Fitting a minibinder to the strand edges of a bacterial HORMA domain

An exposed strand edge poses an awkward chemical problem: its backbone needs hydrogen-bond partners in the right register, while the side chains around it need partners of suitable size and charge. The site on this bacterial HORMA domain-containing protein combined strands with aromatic and charged residues from nearby loops and helices. Every structure and outcome here was computed by structure prediction, and none was checked by experiment.

The target sequence: MTSVAVNTYTYSVTYVADNILKSLKDIIRLSGLNPSEFVGDWETNMRGIQTWLSTGDLETVKLEIYDPKTNTLIFRWDIDISYGSSDGDGSFWTDTEQLKYAIKKAGLAPSEARYRMLVHTKPGRPDVIGWSRTSGRSTEGMVRQSLGTTVEHSGLGARTSYLRRA

The starting 89-residue minibinder: MKKRKFLGLLLKFKSPEAAMEVRKLLLKNEDGIKKVLFYDSPTSLAVIFKEDEDDNEIVPDNNKATPKEIKEYFLEEFGIDLTDYLKEE

Predicted complex (target, then binder):
């Protein structure tokens, strides 16, 4: 594999999608939760995210960490997609140290917490089976902490933030 | 709030004939169904549902709906009984 010139955007999409999912797995694990269910969903998650990144329709990937008894958020992590106007300077990177530091600052979730990933897309996104309509949990009373850009490949980037109770 | 609405489902059938018959039934029901495609094999259909204009927030379901849940959904939403058509496994 390596048809770089023909598939440069494909490489950027694959790199960013892969690192978004790795970031969410790290968030789950370092928040004190078992990522096995998330890993089991990897292919479906990747297929959707890659598809919608490649068409420019993916806007946000969200990870809800919530109390299943009350159905209320403990944390929510947001990864917002930035589509560059050009291929940028050709650089690619992932700031895993920034992410790990932020997860540690956000703190552990209670052991009984559950999690789910959901996404927000533009209208008219391509069809992908294995997804359902949803409503995000309320963010009332939460404050946002921004990390800035945590993943980038050739102008395609991801900005990470999380919500916590004040 | 629990309003679950599938964007698409993968239906697996006992036979190609069962898949074909159900495809005909689904295409006759224009309310809520966008596309019905053979997917991966002649015994599998991908059913794509029409979206509300605000269906921009979505969650992966990994086609975890069981045959029982699928049968209930189609009966309730479309009045179509899939019992004799779907593969049980």
């Amino acid at each position: 594999m390596t048809s770089v010139a023909v598939n440069t955007y494909t490489y950027s999409v694959t790199y960013v999608a892969d690192n978004i999912l790795k970031s969410l797995k790290d968030i789950i694990r370092l928040s004190g939760l078992n990522p096995s269910e998330f890993v089991g969903d990897w292919e479906t998650n990747m297929r959707g995210i890659q598809t919608w990144l490649s068409t420019g329709d993916l806007e946000t990937v969200k990870l809800e960490i919530y109390d299943p008894k009350t159905n209320t958020l403990i944390f929510r992590w947001d990864i917002d997609i930035s589509y560059g106007s050009s291929d940028g300077d050709g650089s690619f990177w992932t700031d895993t140290e920034q992410l790990k530091y932020a997860i540690k600052k956000a703190g552990l979730a209670p052991s009984e917490a559950r999690y789910r990933m959901l996404v927000h897309t533009k209208p008219g996104r391509p069809d992908v089976i294995g997804w359902s309509r949803t409503s995000g949990r309320s963010t009332e009373g939460m404050v946002r902490q921004s990390l800035g850009t945590t993943v980038e490949h050739s102008g395609l980037g991801a900005r990470t933030s999380y919500l916590r109770r004040a | 709030m629990k309003k679950r609405k599938f964007l698409g489902l993968l239906l697996k059938f006992k036979s190609p004939e069962a898949a074909m018959e159900v495809r005909k039934l689904l295409l006759k029901n224009e309310d809520g169904i966008k596309k019905v495609l053979f997917y991966d094999s002649p015994t599998s259909l991908a059913v794509i549902f029409k979206e509300d204009e605000d269906d921009n927030e979505i969650v992966p379901d990994n086609n975890k709906a069981t045959p029982k849940e699928i049968k209930e959904y189609f009966l309730e939403e479309f009045g179509i009984d899939l019992t004799d058509y779907l593969k049980e496994e």

In the starting model, binder residues 57 to 60 formed a strand between the target segments around Val119 and Ser132, while binder Leu7 paired with target Trp131. Each design below carried swaps in the binder and was compared with the parent sequence, meaning the best one found up to then.

The first design combined K5E and N62Q, and the modelled interaction got stronger. Lys5, in a binder loop, had made only a backbone hydrogen bond to target Arg133; glutamate kept it and added a salt bridge, a sensible pairing of charges. Gln62 gave up the asparagine's hydrogen bonds to target Asp41 and Thr44 but held the backbone bond to Gly130 and packed against it. Both swaps were carried forward, their shares of the gain unresolved.

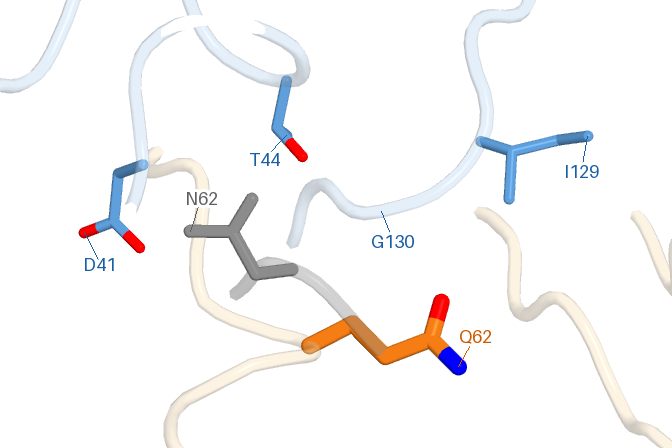
N62Q near target Asp41, Thr44, Ile129 and Gly130, with the old side chain gray, the new one orange and target residues blue. In every panel, a dashed line is a polar contact in that particular model; the text counts only contacts that most of the models share.

D52S, P60V and D61S together were predicted to impair binding severely. Binder Asp52 had formed a salt bridge with target Arg133, Pro60 had rested on Met117 and Trp131, and Asp61 had hydrogen-bonded to Gly130 and Ser132. The variant could not be placed reliably on the target, so the damage could not be traced to one swap.

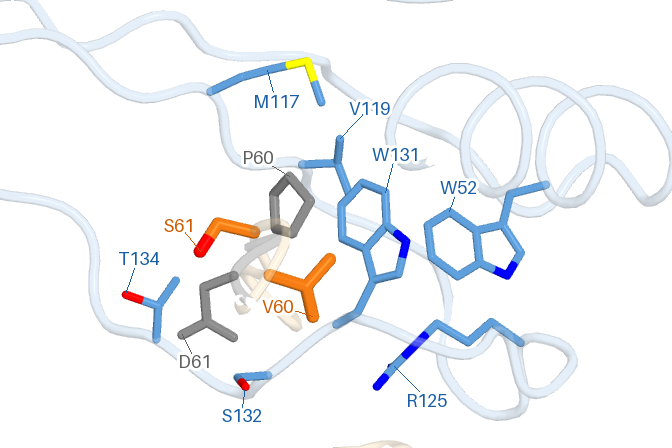
P60V and D61S laid onto the earlier pose, near target Met117, Trp131 and Ser132.

Pairing E53F with N63H gave a much poorer predicted binder. In the binder's loops, Glu53 had only grazed target Arg133, while Asn63 had hydrogen-bonded to Asp41. Either ring may have been hard to accommodate, but again there was no trustworthy model of the complex to inspect.

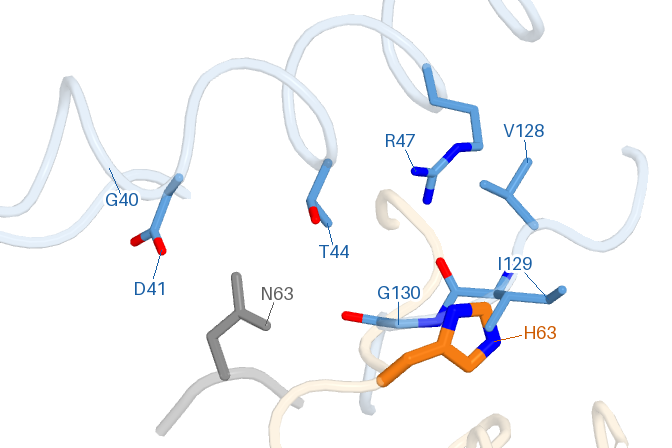
N63H laid onto the earlier pose, near target Gly40, Asp41 and Thr44.

L37E with D55S was expected to enhance affinity. Binder position 37, on the second strand, made no lasting target contact either way. Ser55 traded the aspartate's salt bridge with target Arg133 for backbone and side-chain hydrogen bonds to Arg125, and binder Glu53 took up the pairing with Arg133. The loop had apparently shared out its partners more favorably, and both swaps stayed.

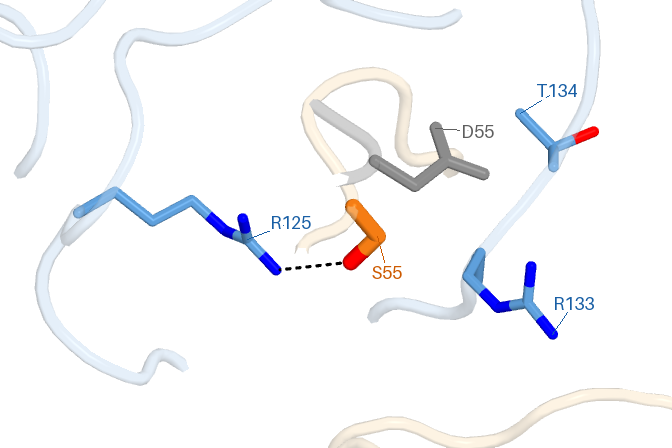
D55S beside target Arg125, Arg133 and Thr134.

With A46G alone, the modelled interaction strengthened. This residue on the binder's third strand only brushed target Ile129, before and after, and binder Leu10 lost its packing on that same isoleucine. The contacts did not explain the gain, but Gly46 joined the parent sequence.

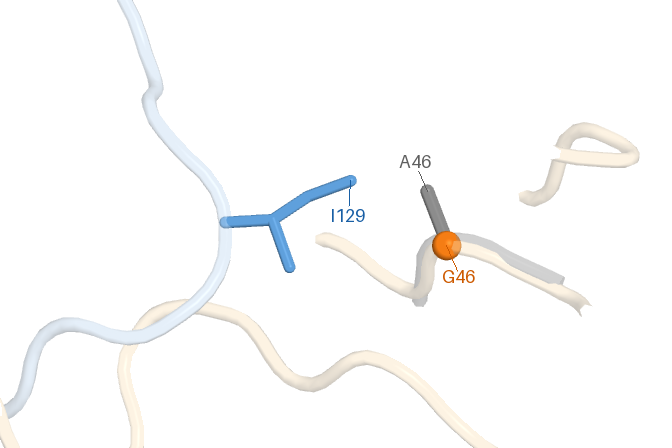
A46G beside target Ile129.

The next design, I58F with Q62N, was predicted to impair binding greatly. Binder Ile58 had sat among target Trp52, Val119, Arg125, Trp131 and Ser132. Phenylalanine reached Thr121 and Arg133 as well, but neighboring binder residues lost packing, suggesting that the ring crowded the pocket. Meanwhile Asn62 left target Gly130 for Asp41, so either swap could have been responsible.

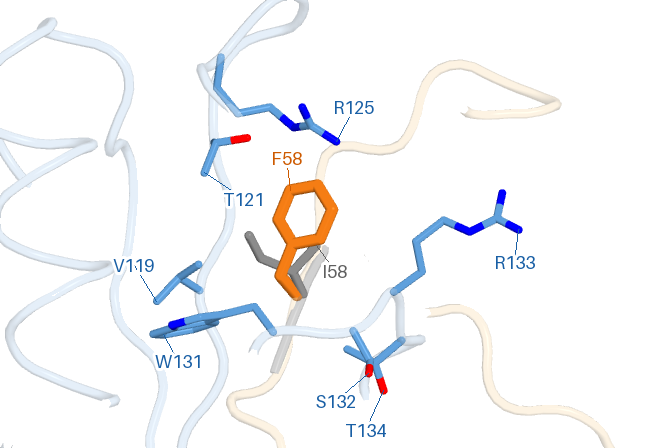
I58F among target Val119, Thr121, Arg125, Trp131 and Arg133.

The modelled interaction weakened with E5S, E57D and D61E. Ser5 could not keep the salt bridge to target Arg133. The shorter Asp57 still paired with target Lys62, but exchanged a hydrogen bond to Gly136 for one to His120, and the longer Glu61 lost the hydrogen bond to Ser132. Several polar contacts had changed at once, leaving the cause open.

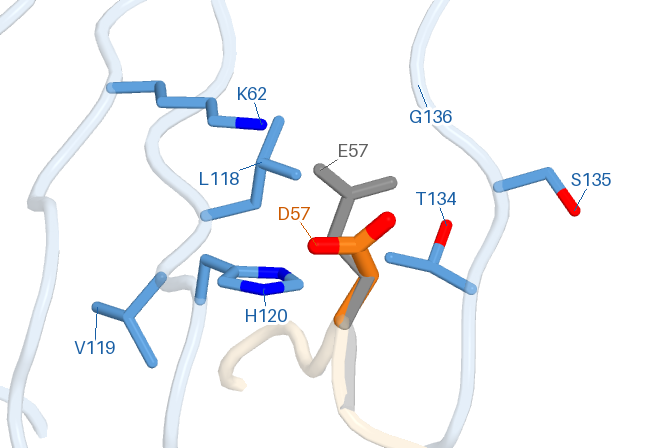
E57D near target Lys62, His120, Thr134 and Gly136.

I48L and I58L together were expected to reduce affinity. On the binder's third strand, Leu48 touched target Asp127 and Ile129 just as isoleucine had. Leu58 stayed in its pocket, touching Arg133 in place of Ser132, while binder Gly8 lost its backbone bond to Trp131. Moving a side-chain branch may have disturbed the strands, though it was unclear at which position.

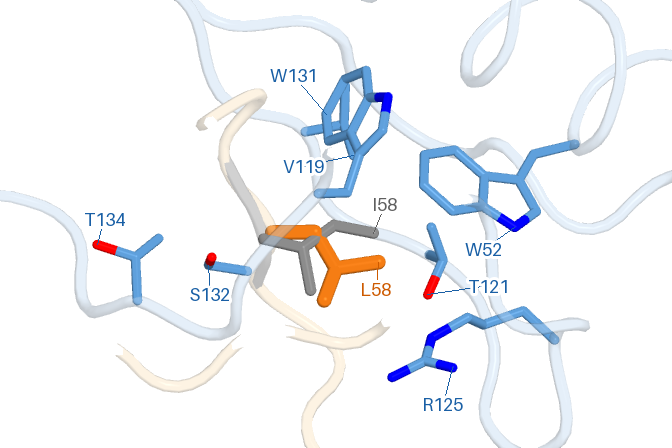
I58L among target Trp52, Val119, Arg125 and Trp131.

L9I by itself made a poorer predicted binder. This first-strand residue hardly met the target in either form, but binder Pro60 lost contact with target Asn45, and Asn63 its hydrogen bond to Gly40. Any effect was probably indirect, through the binder's own packing.

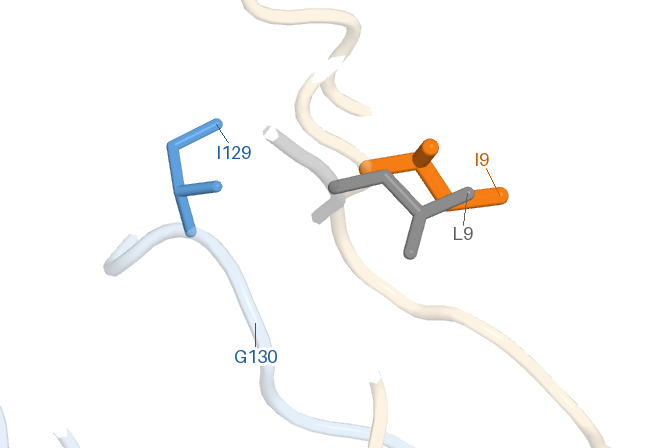
L9I near target Ile129 and Gly130.

Combining L7P, K34H and Q62H left the modelled interaction far weaker. Proline has no amide hydrogen to donate, and the backbone bond from position 7 to target Trp131 vanished, along with those of binder Glu5 and Gly8. His34 made a hydrogen bond to target Asp127 where lysine had made a salt bridge, and His62 moved from Gly130 to Asp41. Broken strand pairing seemed the likeliest cause, although it was not isolated.

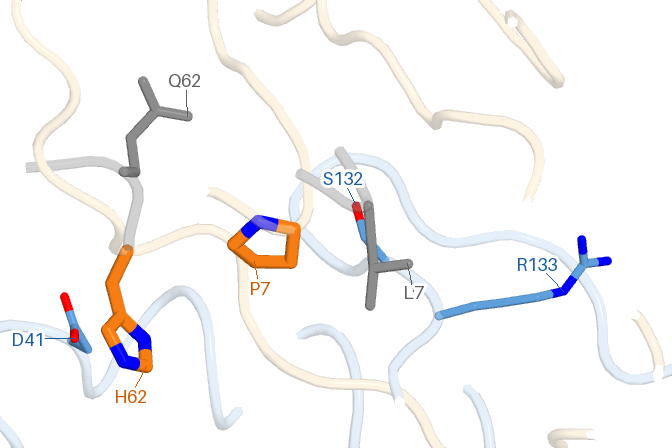
L7P and Q62H with the old binder laid onto the new pose, near target Asp41, Ser132 and Arg133.

A design carrying E53L, N56A and Q62R was expected to reduce affinity sharply. Leu53 lost the salt bridge to target Arg133, while Ala56 kept the backbone bond to Thr121. Arg62 formed salt bridges with the target's Glu37 and Asp41 but abandoned Gly130. The new charge pairs evidently did not make up for what the three swaps cost.

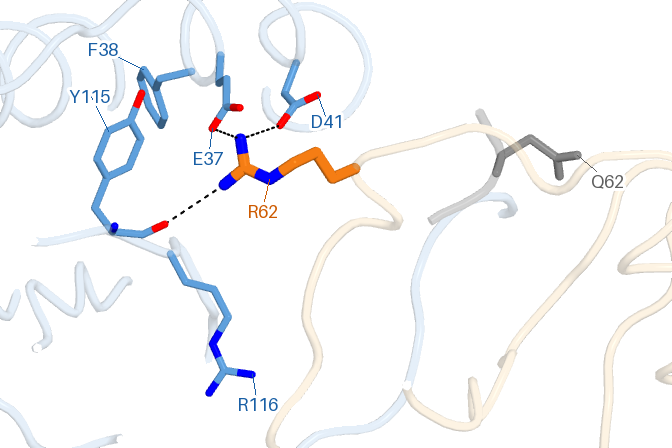
Q62R with the old binder laid onto the new pose, near target Glu37, Asp41 and Tyr115.

S55Q with Q62E was predicted to impair binding. Gln55 kept the backbone bond to target Arg125 but lacked serine's side-chain bond, and binder Glu53 lost its salt bridge to Arg133. Glu62 held on to target Gly130 and gained polar contacts with Thr44 and Arg47. The cost may have lain around position 55, or in bringing another acid near target Asp41.

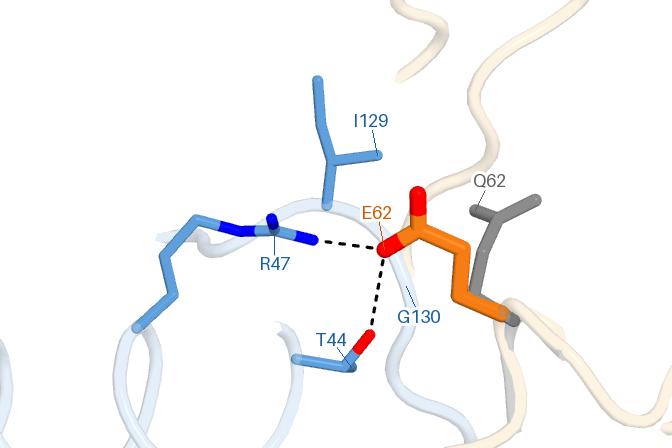
Q62E near target Thr44, Arg47 and Gly130.

The consecutive swaps P60H, D61Q and Q62T produced a far poorer predicted binder. The binder shifted: His60 left proline's seat on target Asn45, Met117 and Trp131 to pair with Ser132, Gln61 turned to Asp41 and Trp131, and Thr62 took over the contacts with Ser132. Further back, binder Ser55 and Asn56 lost backbone bonds to target Arg125 and Thr121, as though the strand had slipped out of register.

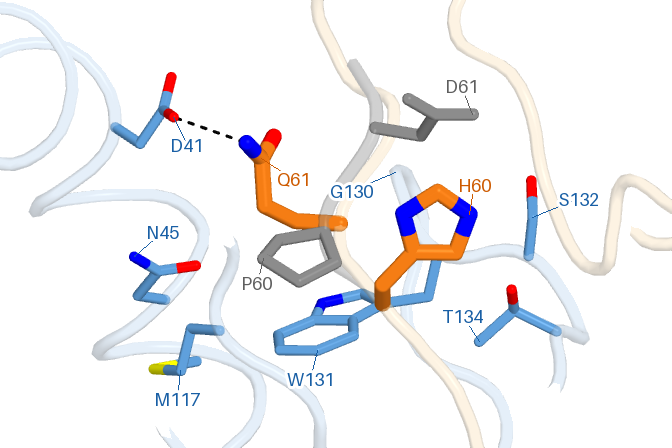
P60H and D61Q near target Asp41, Asn45, Met117, Trp131 and Ser132.

The single swap L7W greatly weakened the modelled interaction. Tryptophan kept the backbone bond to target Trp131 and spread well beyond leucine's contact with Ser132, reaching Trp52 and the loop from Arg125 to Val128. Yet binder Glu53 and Asn63 lost their links to target Arg133 and Gly40. The indole was probably too large to fit without straining the rest of the interface.

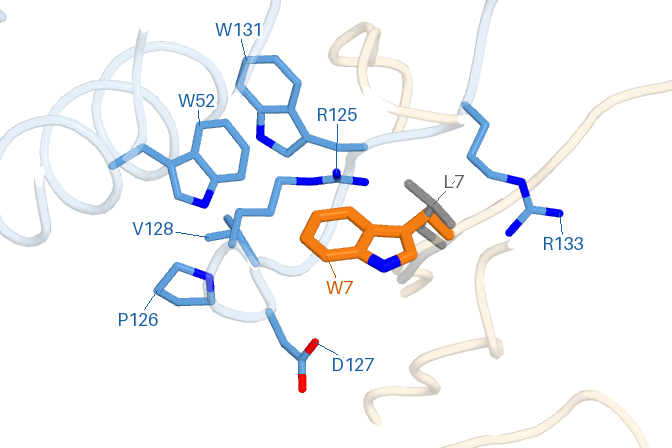
L7W among target Trp52, Arg125, Pro126, Asp127, Val128 and Trp131.

L7I, D54E and I58L in combination were predicted to improve binding. Ile7 kept the backbone bond to target Trp131 and packed on that residue instead of Ser132. Asp54 had made no lasting contact, but the longer glutamate reached target Pro123 and Arg125 and hydrogen-bonded to the backbone of Gly124. Leu58 remained against Trp52 and Trp131, and binder Asn56 gained hydrogen bonds to His120 and Thr121. All three swaps entered the parent sequence, which hinted that I48L had been the liability in the earlier pairing with I58L.

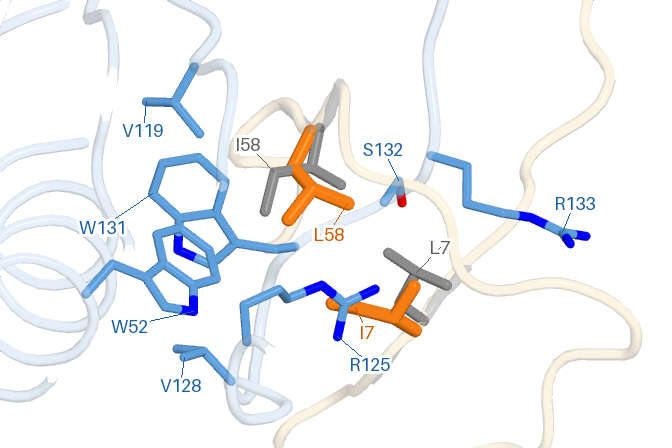
I58L and L7I among target Trp52, Val119, Arg125, Trp131 and Arg133.

When I48L was joined with D61I, the modelled interaction became much weaker. Leu48 again touched the same target residues, Asp127 and Ile129. Ile61 kept the backbone bond to Gly130, giving up the hydrogen bond to Ser132 for wider packing that included Trp131. Binder Ile7 and Glu54 lost their packing on target Trp131 and Arg125, respectively.

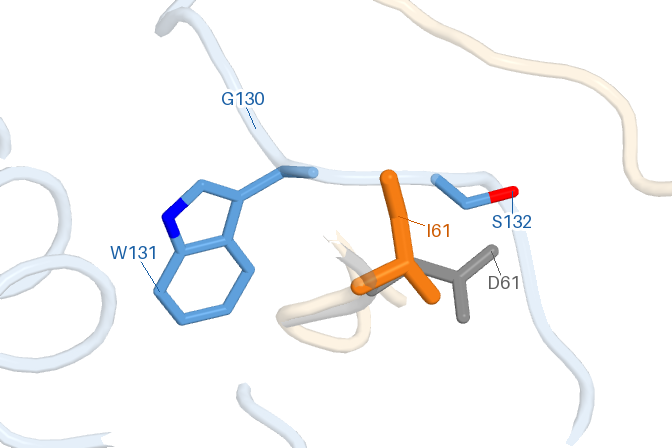
D61I beside target Gly130, Trp131 and Ser132.

D61I with E89Q left predicted affinity essentially unchanged. Ile61 made the same contacts as in the preceding design, and the binder's terminal residue 89 had no stable contact in either form. The aspartate's bond to target Ser132 thus looked dispensable, and suspicion for the preceding loss fell on I48L, although the contacts at position 48 offered no reason. The parent sequence was retained.

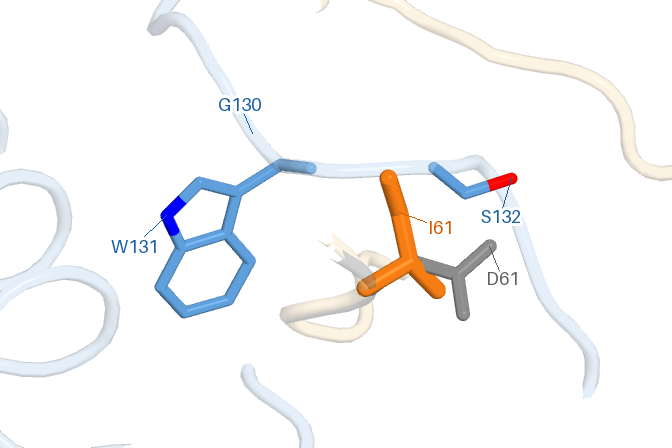
D61I with target Gly130, Trp131 and Ser132 drawn.

I7Q and I48Y together were expected to cut affinity substantially. Gln7 kept its backbone bond to target Trp131 but stopped packing on it, reaching instead to Asp127 and the backbone of Val128, and binder Gly8 lost its bond to Trp131. Tyr48 kept isoleucine's partners, Asp127 and Ile129. A polar group at 7 or extra bulk at 48 could each have been at fault.

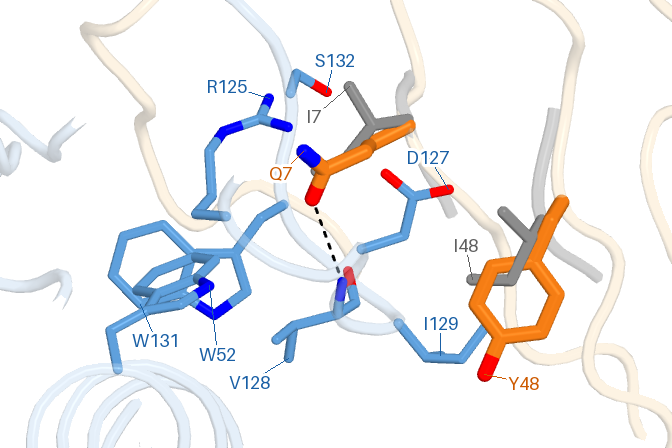
I7Q and I48Y near target Asp127, Val128, Ile129 and Trp131.

The best design overall was the one that introduced L7I, D54E and I58L, on top of K5E, N62Q, L37E, D55S and A46G. It was a far better predicted binder than the starting sequence, with a confidently modelled interface.

Its sequence: MKKREFIGLLLKFKSPEAAMEVRKLLLKNEDGIKKVEFYDSPTSLGVIFKEDEESNELVPDQNKATPKEIKEYFLEEFGIDLTDYLKEE

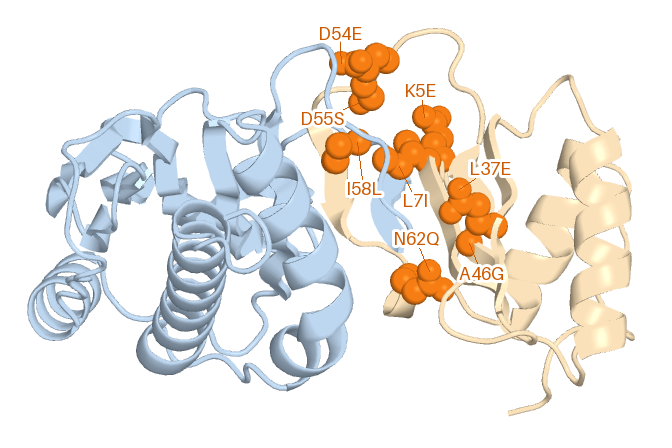
The final complex, with the target pale blue, the binder pale orange and side chains that differ from the start as orange spheres.

The predictions favored, first, intact backbone pairing: binder residues 5, 7 and 8 with target Arg133, Trp131 and Gly130, and residues 56 to 62 bonding to the segments around Val119 and Ser132. Near target Trp52 and Trp131, they favored medium aliphatic side chains, isoleucine or leucine, at binder positions 7 and 58, with Pro60 resting on Met117 and Trp131. Isoleucine at 48, against target Ile129, appeared preferable to leucine or tyrosine. Glycine at 46 and leucine at 9 were preferred for reasons the contacts left unclear.

Around that core, the favored design set binder Glu5 against target Arg133, Glu51 and Glu54 near Arg125, and Glu57 against Lys62, while binder Lys34 and Lys64 met target Asp127 and Asp41. It had a small serine at 55 and a neutral glutamine at 62, lying on target Gly130; position 61 seemed to tolerate isoleucine as well as aspartate. The models argued against tryptophan at 7 and, less directly because other swaps came along, against proline or glutamine there, phenylalanine at 58, and replacing Pro60 or Gln62. Extra contacts alone were a poor guide, since several side chains that touched more of the target belonged to much poorer predicted binders.